Student: The target is the Holliday junction resolvase of Fervidicola ferrireducens: MEYHFVIPGRPVPAPRMTNKSKFVRPEALRYLEYKEKIGWFAQKSGVTKIDTDIEVECRFFINGGREPDIDKLVKAILDGLNGIAWSDDSKVRRIIAEKLGSKTEYAEVMIREYQLQNR

The starting design is a 71-residue minibinder: QSPEEEEIAREIEAALDESEREEGRKFTPEERAAIRELALGYRRKFGDVISPEALKLLLINAKQILKRMAQ

Predicted complex (target, then binder):
Amino acid sequence: MEYHFVIPGRPVPAPRMTNKSKFVRPEALRYLEYKEKIGWFAQKSGVTKIDTDIEVECRFFINGGREPDIDKLVKAILDGLNGIAWSDDSKVRRIIAEKLGSKTEYAEVMIREYQLQNR
Amino acid sequence: QSPEEEEIAREIEAALDESEREEGRKFTPEERAAIRELALGYRRKFGDVISPEALKLLLINAKQILKRMAQ
């Protein structure tokens, strides 16, 4: 089983949690909207909860500027898929992630059942 | 249908026609319907203007959806 979809637009990183997180900030609002986009495209692509261990592959296409940290971009994908592709992030056993240069900005997501190999 | 929705629909149809020219193939009626539905849904949900670049990305999603439906 494999799902494959793209999310148009510059990938948005998960924000850092601070004592000021109780105030609504512009980057927090962009993040919430981006999480909604991730989930929307997943659902439109027919993504439903996978009961097994999961592998997630992400590619982030960014057109220069101050590039977000790749771990924060991965966090955004996991947050956006939580409750849609799996019941709990603990189901994710393998993450493959890559930042790439591109004039067109988007994220590419593949979700697969993870096959345990001699472990 | 509102005048704004009619304009959005025309933009989507024009972009689909352009994609056919660029790729040298015609979409089936089923393919066009799937792409149109996805593009309209995206525009309505998020309010973003559908650029030619965004439409090409939405076409990727529509093709994956159609591939799964054919199985």

Where do they meet?

Tutor: Binder helix 2 lies against the target helix bearing E36, K37, W40 and F41, while helix 3 reaches across the target strand containing H4, F5, V6 and P8. All structures and binding effects here are computed predictions, not laboratory measurements. Each step modifies the parent sequence, the best design so far.

Student: What do the binder substitutions I50->V and P52->A do?

Tutor: They bring a predicted gain and are both kept. Neither position, in the loop and helix 3 respectively, steadily touches the target before or after. Binder E53 gains a hydrogen bond to target T104, so the benefit may be indirect.

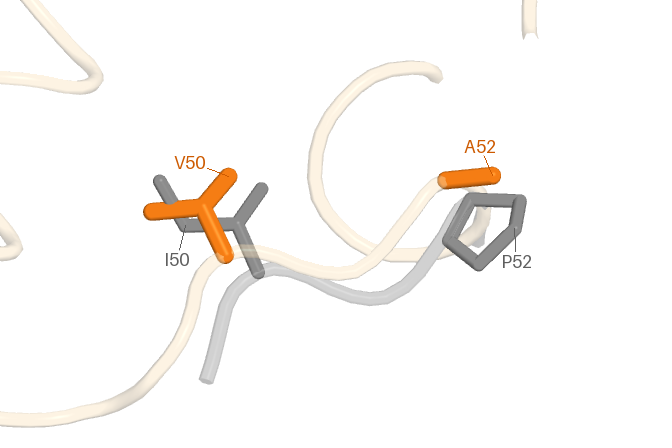
Binder I50->V and P52->A, with old side chains gray and new ones orange; target residues, otherwise blue, are too distant to appear. Dashes in these pictures mark polar contacts in a single prediction; a bond that most other predictions lack is treated as absent in the text.

Student: And K45->E, in helix 2?

Tutor: Predicted binding is weaker, so lysine stays. Glutamate still rests against target W40 but loses the salt bridge to target E36, an acidic neighbor that probably prefers a positive partner.

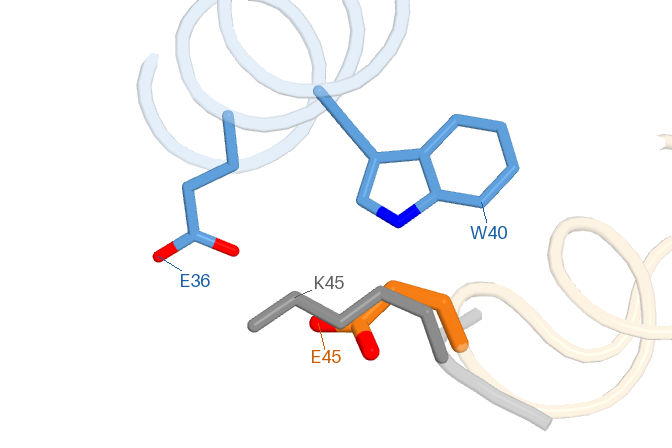
Binder K45->E beside target E36 and W40.

Student: What about N61->T, in helix 3?

Tutor: It underperforms in silico. Asparagine touches target F5 and V6 and hydrogen-bonds to the V6 backbone. Threonine meets target S45 instead, perhaps being too short and branched to engage the strand.

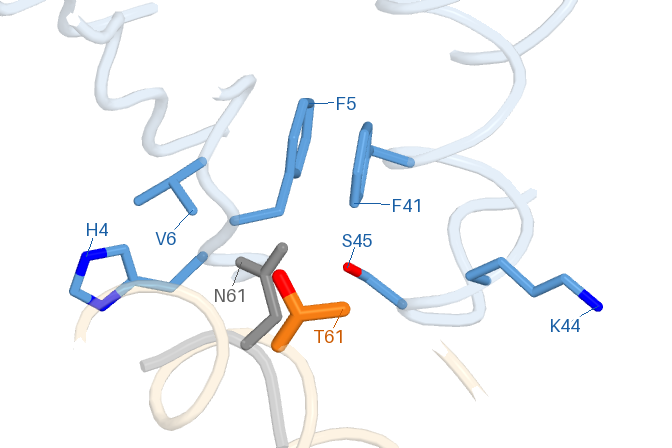
Binder N61->T near target F5, V6 and S45.

Student: Suppose L57->I comes with Q64->I?

Tutor: That step is a predicted loss. Both helix 3 positions keep their target partners: V6, P8, T104 and Y106 for 57, and H4 for 64. Binder N61 shifts from target F5 to F41, but the contacts offer no clear explanation.

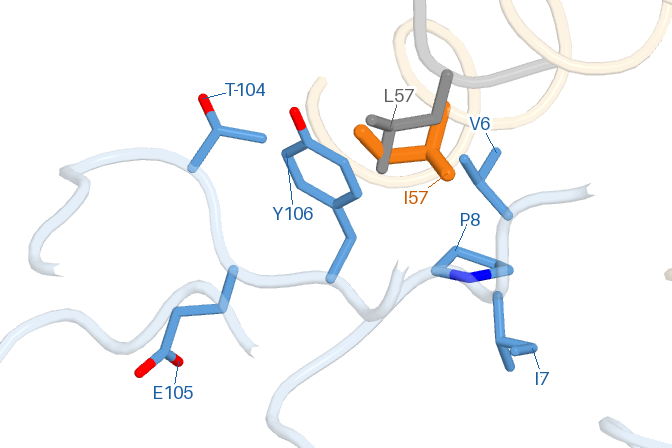
Binder L57->I among target V6, P8, T104 and Y106.

Student: How do F46->D and Q64->E fare?

Tutor: They are predicted to be strongly deleterious. In helix 2, F46 covers target E36, K37 and W40. Aspartate trades that packing for a salt bridge to target K37, while binder D48 loses its own. Position 64 moves from target H4 to Y3 and S45. Losing the ring may be costly, though either substitution could contribute.

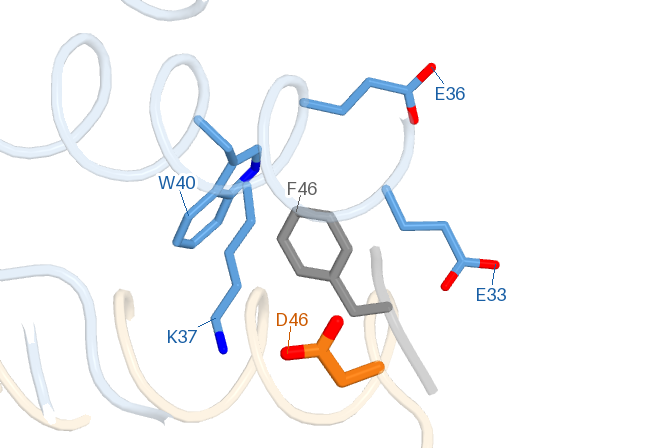
Binder F46->D near target E36, K37 and W40.

Student: And F46->M with L57->I?

Tutor: Predicted binding is much weaker. Methionine reaches target E36 and K37 but misses W40, and binder D48 again loses its salt bridge. Isoleucine retains leucine's partners, which casts suspicion on position 46 without isolating it.

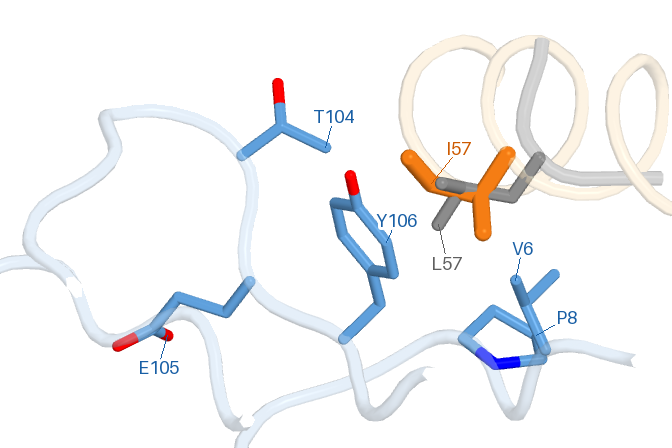
Binder L57->I beside target V6, P8, T104 and Y106.

Student: What happens with L55->A, in helix 3?

Tutor: It outperforms in silico and joins the parent sequence. Neither side chain has a lasting target contact. However, binder L58 now touches target P8, binder I60 meets target H4, and binder Q64 hydrogen-bonds to that histidine's backbone. The smaller residue may let the helix settle against the strand.

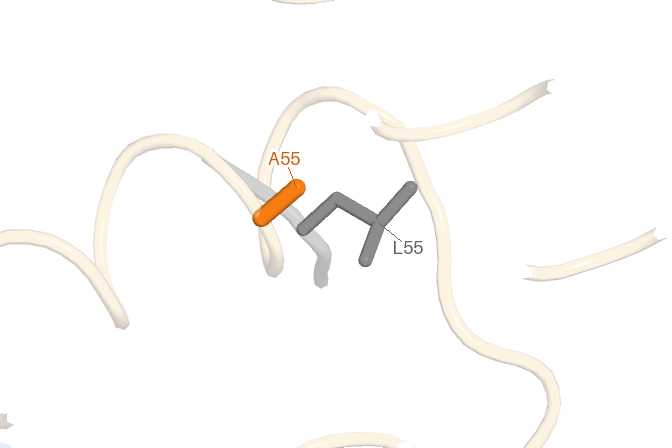
Binder L55->A, with no target residue near enough to draw.

Student: What about N61->I with R68->W?

Tutor: The pair gives a large predicted loss. In the parent sequence, N61 bonds to the target V6 backbone, while R68, farther along helix 3, grazes target Y3 and G46. The variant cannot be placed reliably, so its contacts are unknown, although an isoleucine side chain cannot make that hydrogen bond.

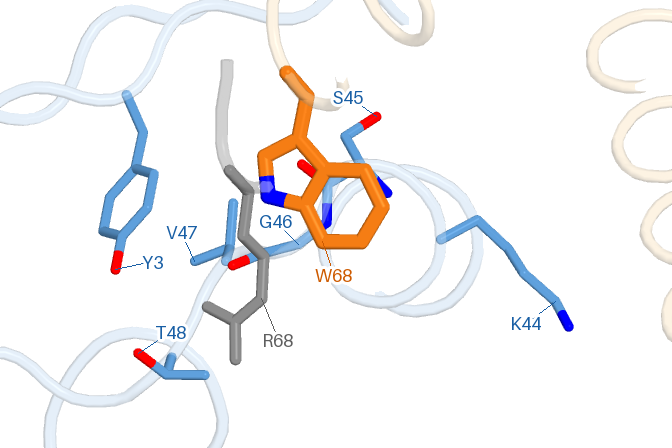
Binder R68->W, overlaid on the parent's pose, near target Y3, G46 and T48.

Student: And L58->I with I60->H?

Tutor: Together they are predicted to be very harmful. Leucine nestles against target P8 and F41, whereas isoleucine only brushes P8. Histidine keeps target H4 and V6 but gives up F5, and binder Q64 loses its backbone bond. Helix 3 seems to fit less snugly, through either change or both.

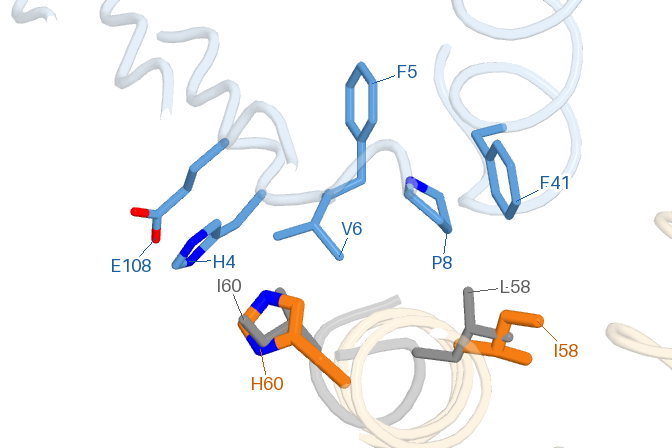
Binder L58->I and I60->H near target H4, F5, V6, P8 and F41.

Student: What do K45->F and N61->L do?

Tutor: They underperform badly in silico, with no trustworthy arrangement of the complex to inspect. The old residues supply a salt bridge to target E36 and a hydrogen bond to target V6. Nonpolar side chains can provide neither, which may explain the result.

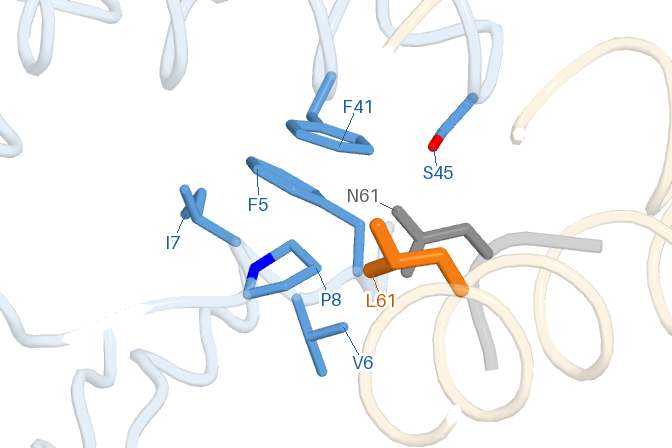
Binder N61->L, overlaid on the parent's pose, near target F5, V6 and F41.

Student: How about G41->R with R68->S?

Tutor: That is predicted to be deleterious. In helix 2, glycine hardly reaches target W40; arginine lies against it but approaches target K44, where like charges may repel. Position 68 stays marginal, skimming target S45 and G46 instead of Y3 and G46.

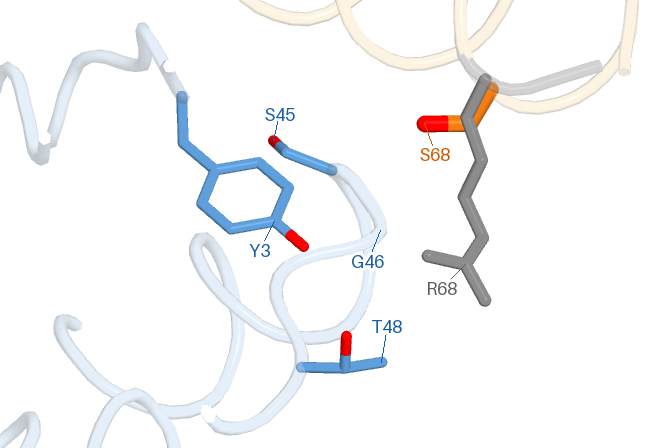
Binder R68->S near target Y3, S45 and G46.

Student: What does F46->M do alone?

Tutor: It causes a large predicted loss. Here methionine touches the same target residues as phenylalanine, E36, K37 and W40, yet binder D48 loses its salt bridge and binder Q64 its backbone bond. A flat, rigid ring probably seats the binder in a way that a flexible chain cannot.

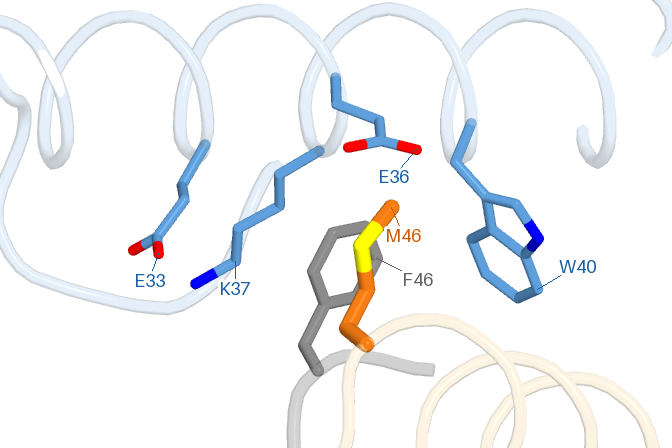
Binder F46->M against target E36, K37 and W40.

Student: And L38->F with L57->I?

Tutor: Predicted binding is far weaker. In helix 2, L38 touches target W40 and K44; phenylalanine keeps K44 but leaves W40 for F41 and S45. Binder Y42 also loses target W40, while position 57 adds target V6 and P8. Uncovering the tryptophan may matter, but isoleucine's share is unresolved.

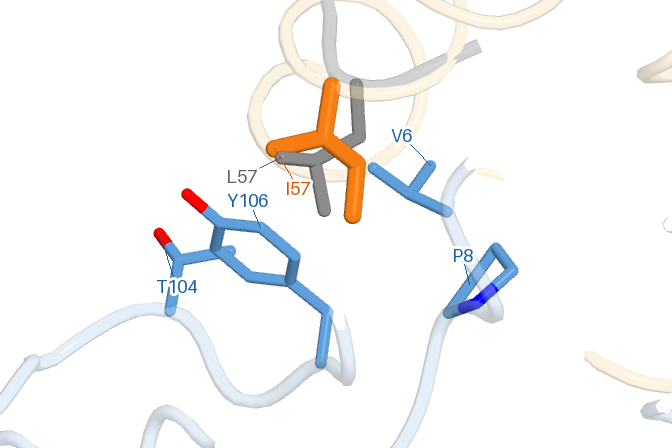
Binder L57->I facing target V6, P8, T104 and Y106.

Student: What about A54->K with N61->S?

Tutor: The step is predicted to be harmful. Lysine, in helix 3, leans on target P8, which alanine only grazes, while binder L58 loses that contact. Serine preserves the bond to target V6 but not the packing against F5, suggesting that the hydrogen bond alone may not suffice.

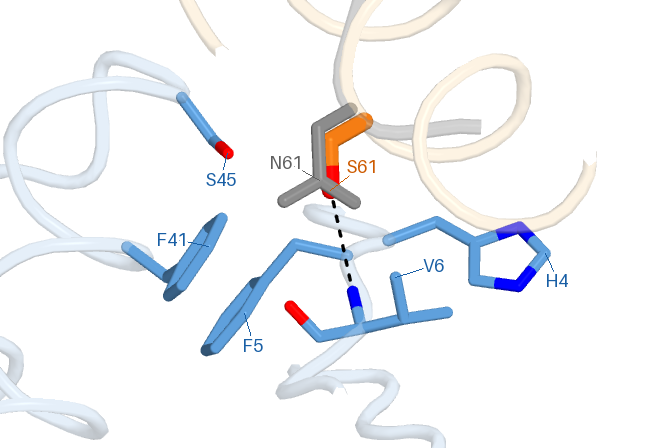
Binder N61->S beside target F5 and V6.

Student: And D48->E with L58->D?

Tutor: They underperform in silico. In the loop, glutamate maintains the salt bridge to target K37. Aspartate at 58 loses target F41 and scarcely meets P8, so a charge in this nonpolar patch is the likelier cause.

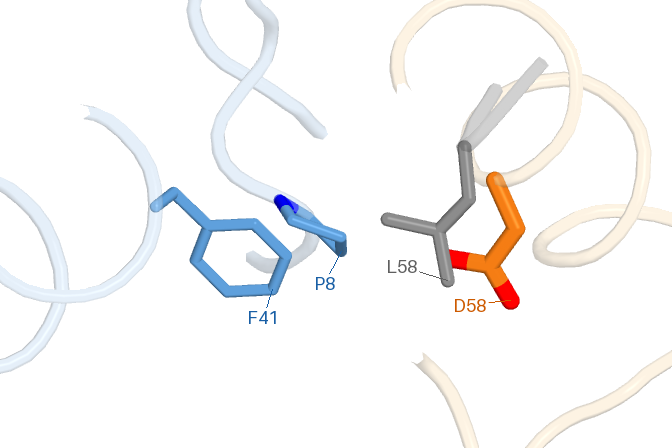
Binder L58->D near target P8 and F41.

Student: How do Y42->A and A54->Y fare?

Tutor: They are predicted to be beneficial, and both are kept. In helix 2, alanine retains target W40 and F41 while giving up K37. The new tyrosine turns a glancing touch on target P8 into real packing. Aromatic rings often sit well against proline, but neither substitution can be credited alone.

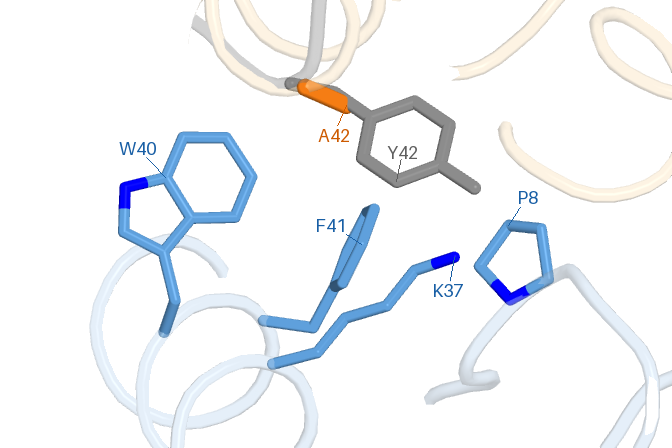
Binder Y42->A near target P8, K37, W40 and F41.

Student: Which design is best overall?

Tutor: The one carrying Y42->A, I50->V, P52->A, A54->Y and L55->A. Its interface is confidently modelled, and its predicted binding is much stronger than the starting design's.

Its sequence is: QSPEEEEIAREIEAALDESEREEGRKFTPEERAAIRELALGARRKFGDVVSAEYAKLLLINAKQILKRMAQ

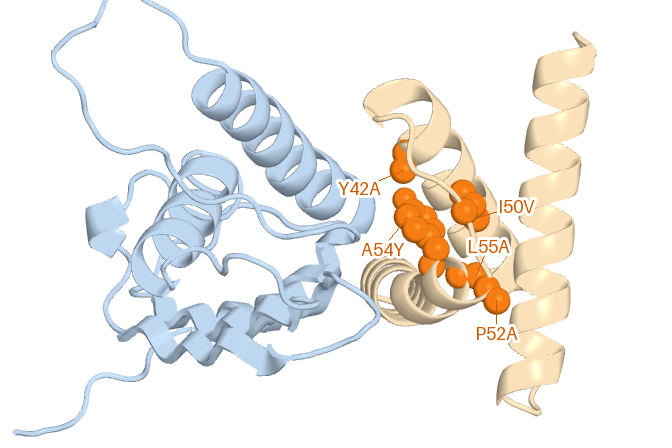
The final complex, with the target pale blue, the binder pale orange and side chains that differ from the start as orange spheres.

Student: So what does this target want from a binder?

Tutor: Along the target helix, the predictions favor an aromatic ring at binder position 46 and leucine at 38, both against target W40. Opposite charges accompany them: binder K45 for target E36, and binder D48 for target K37.

Along the strand, they favor asparagine at binder position 61, which both bonds to the target V6 backbone and touches F5. Binder L57, L58 and I60 supply nonpolar packing, and Q64 bonds to the target H4 backbone. Alanine is favored at binder position 55, as is tyrosine at 54 when paired with alanine at 42.

The clearest things to avoid in the binder are methionine at 46, glutamate at 45 and threonine at 61. Paired substitutions also argue, less firmly, against nonpolar residues at 61 and against replacing the leucines at 38, 57 and 58.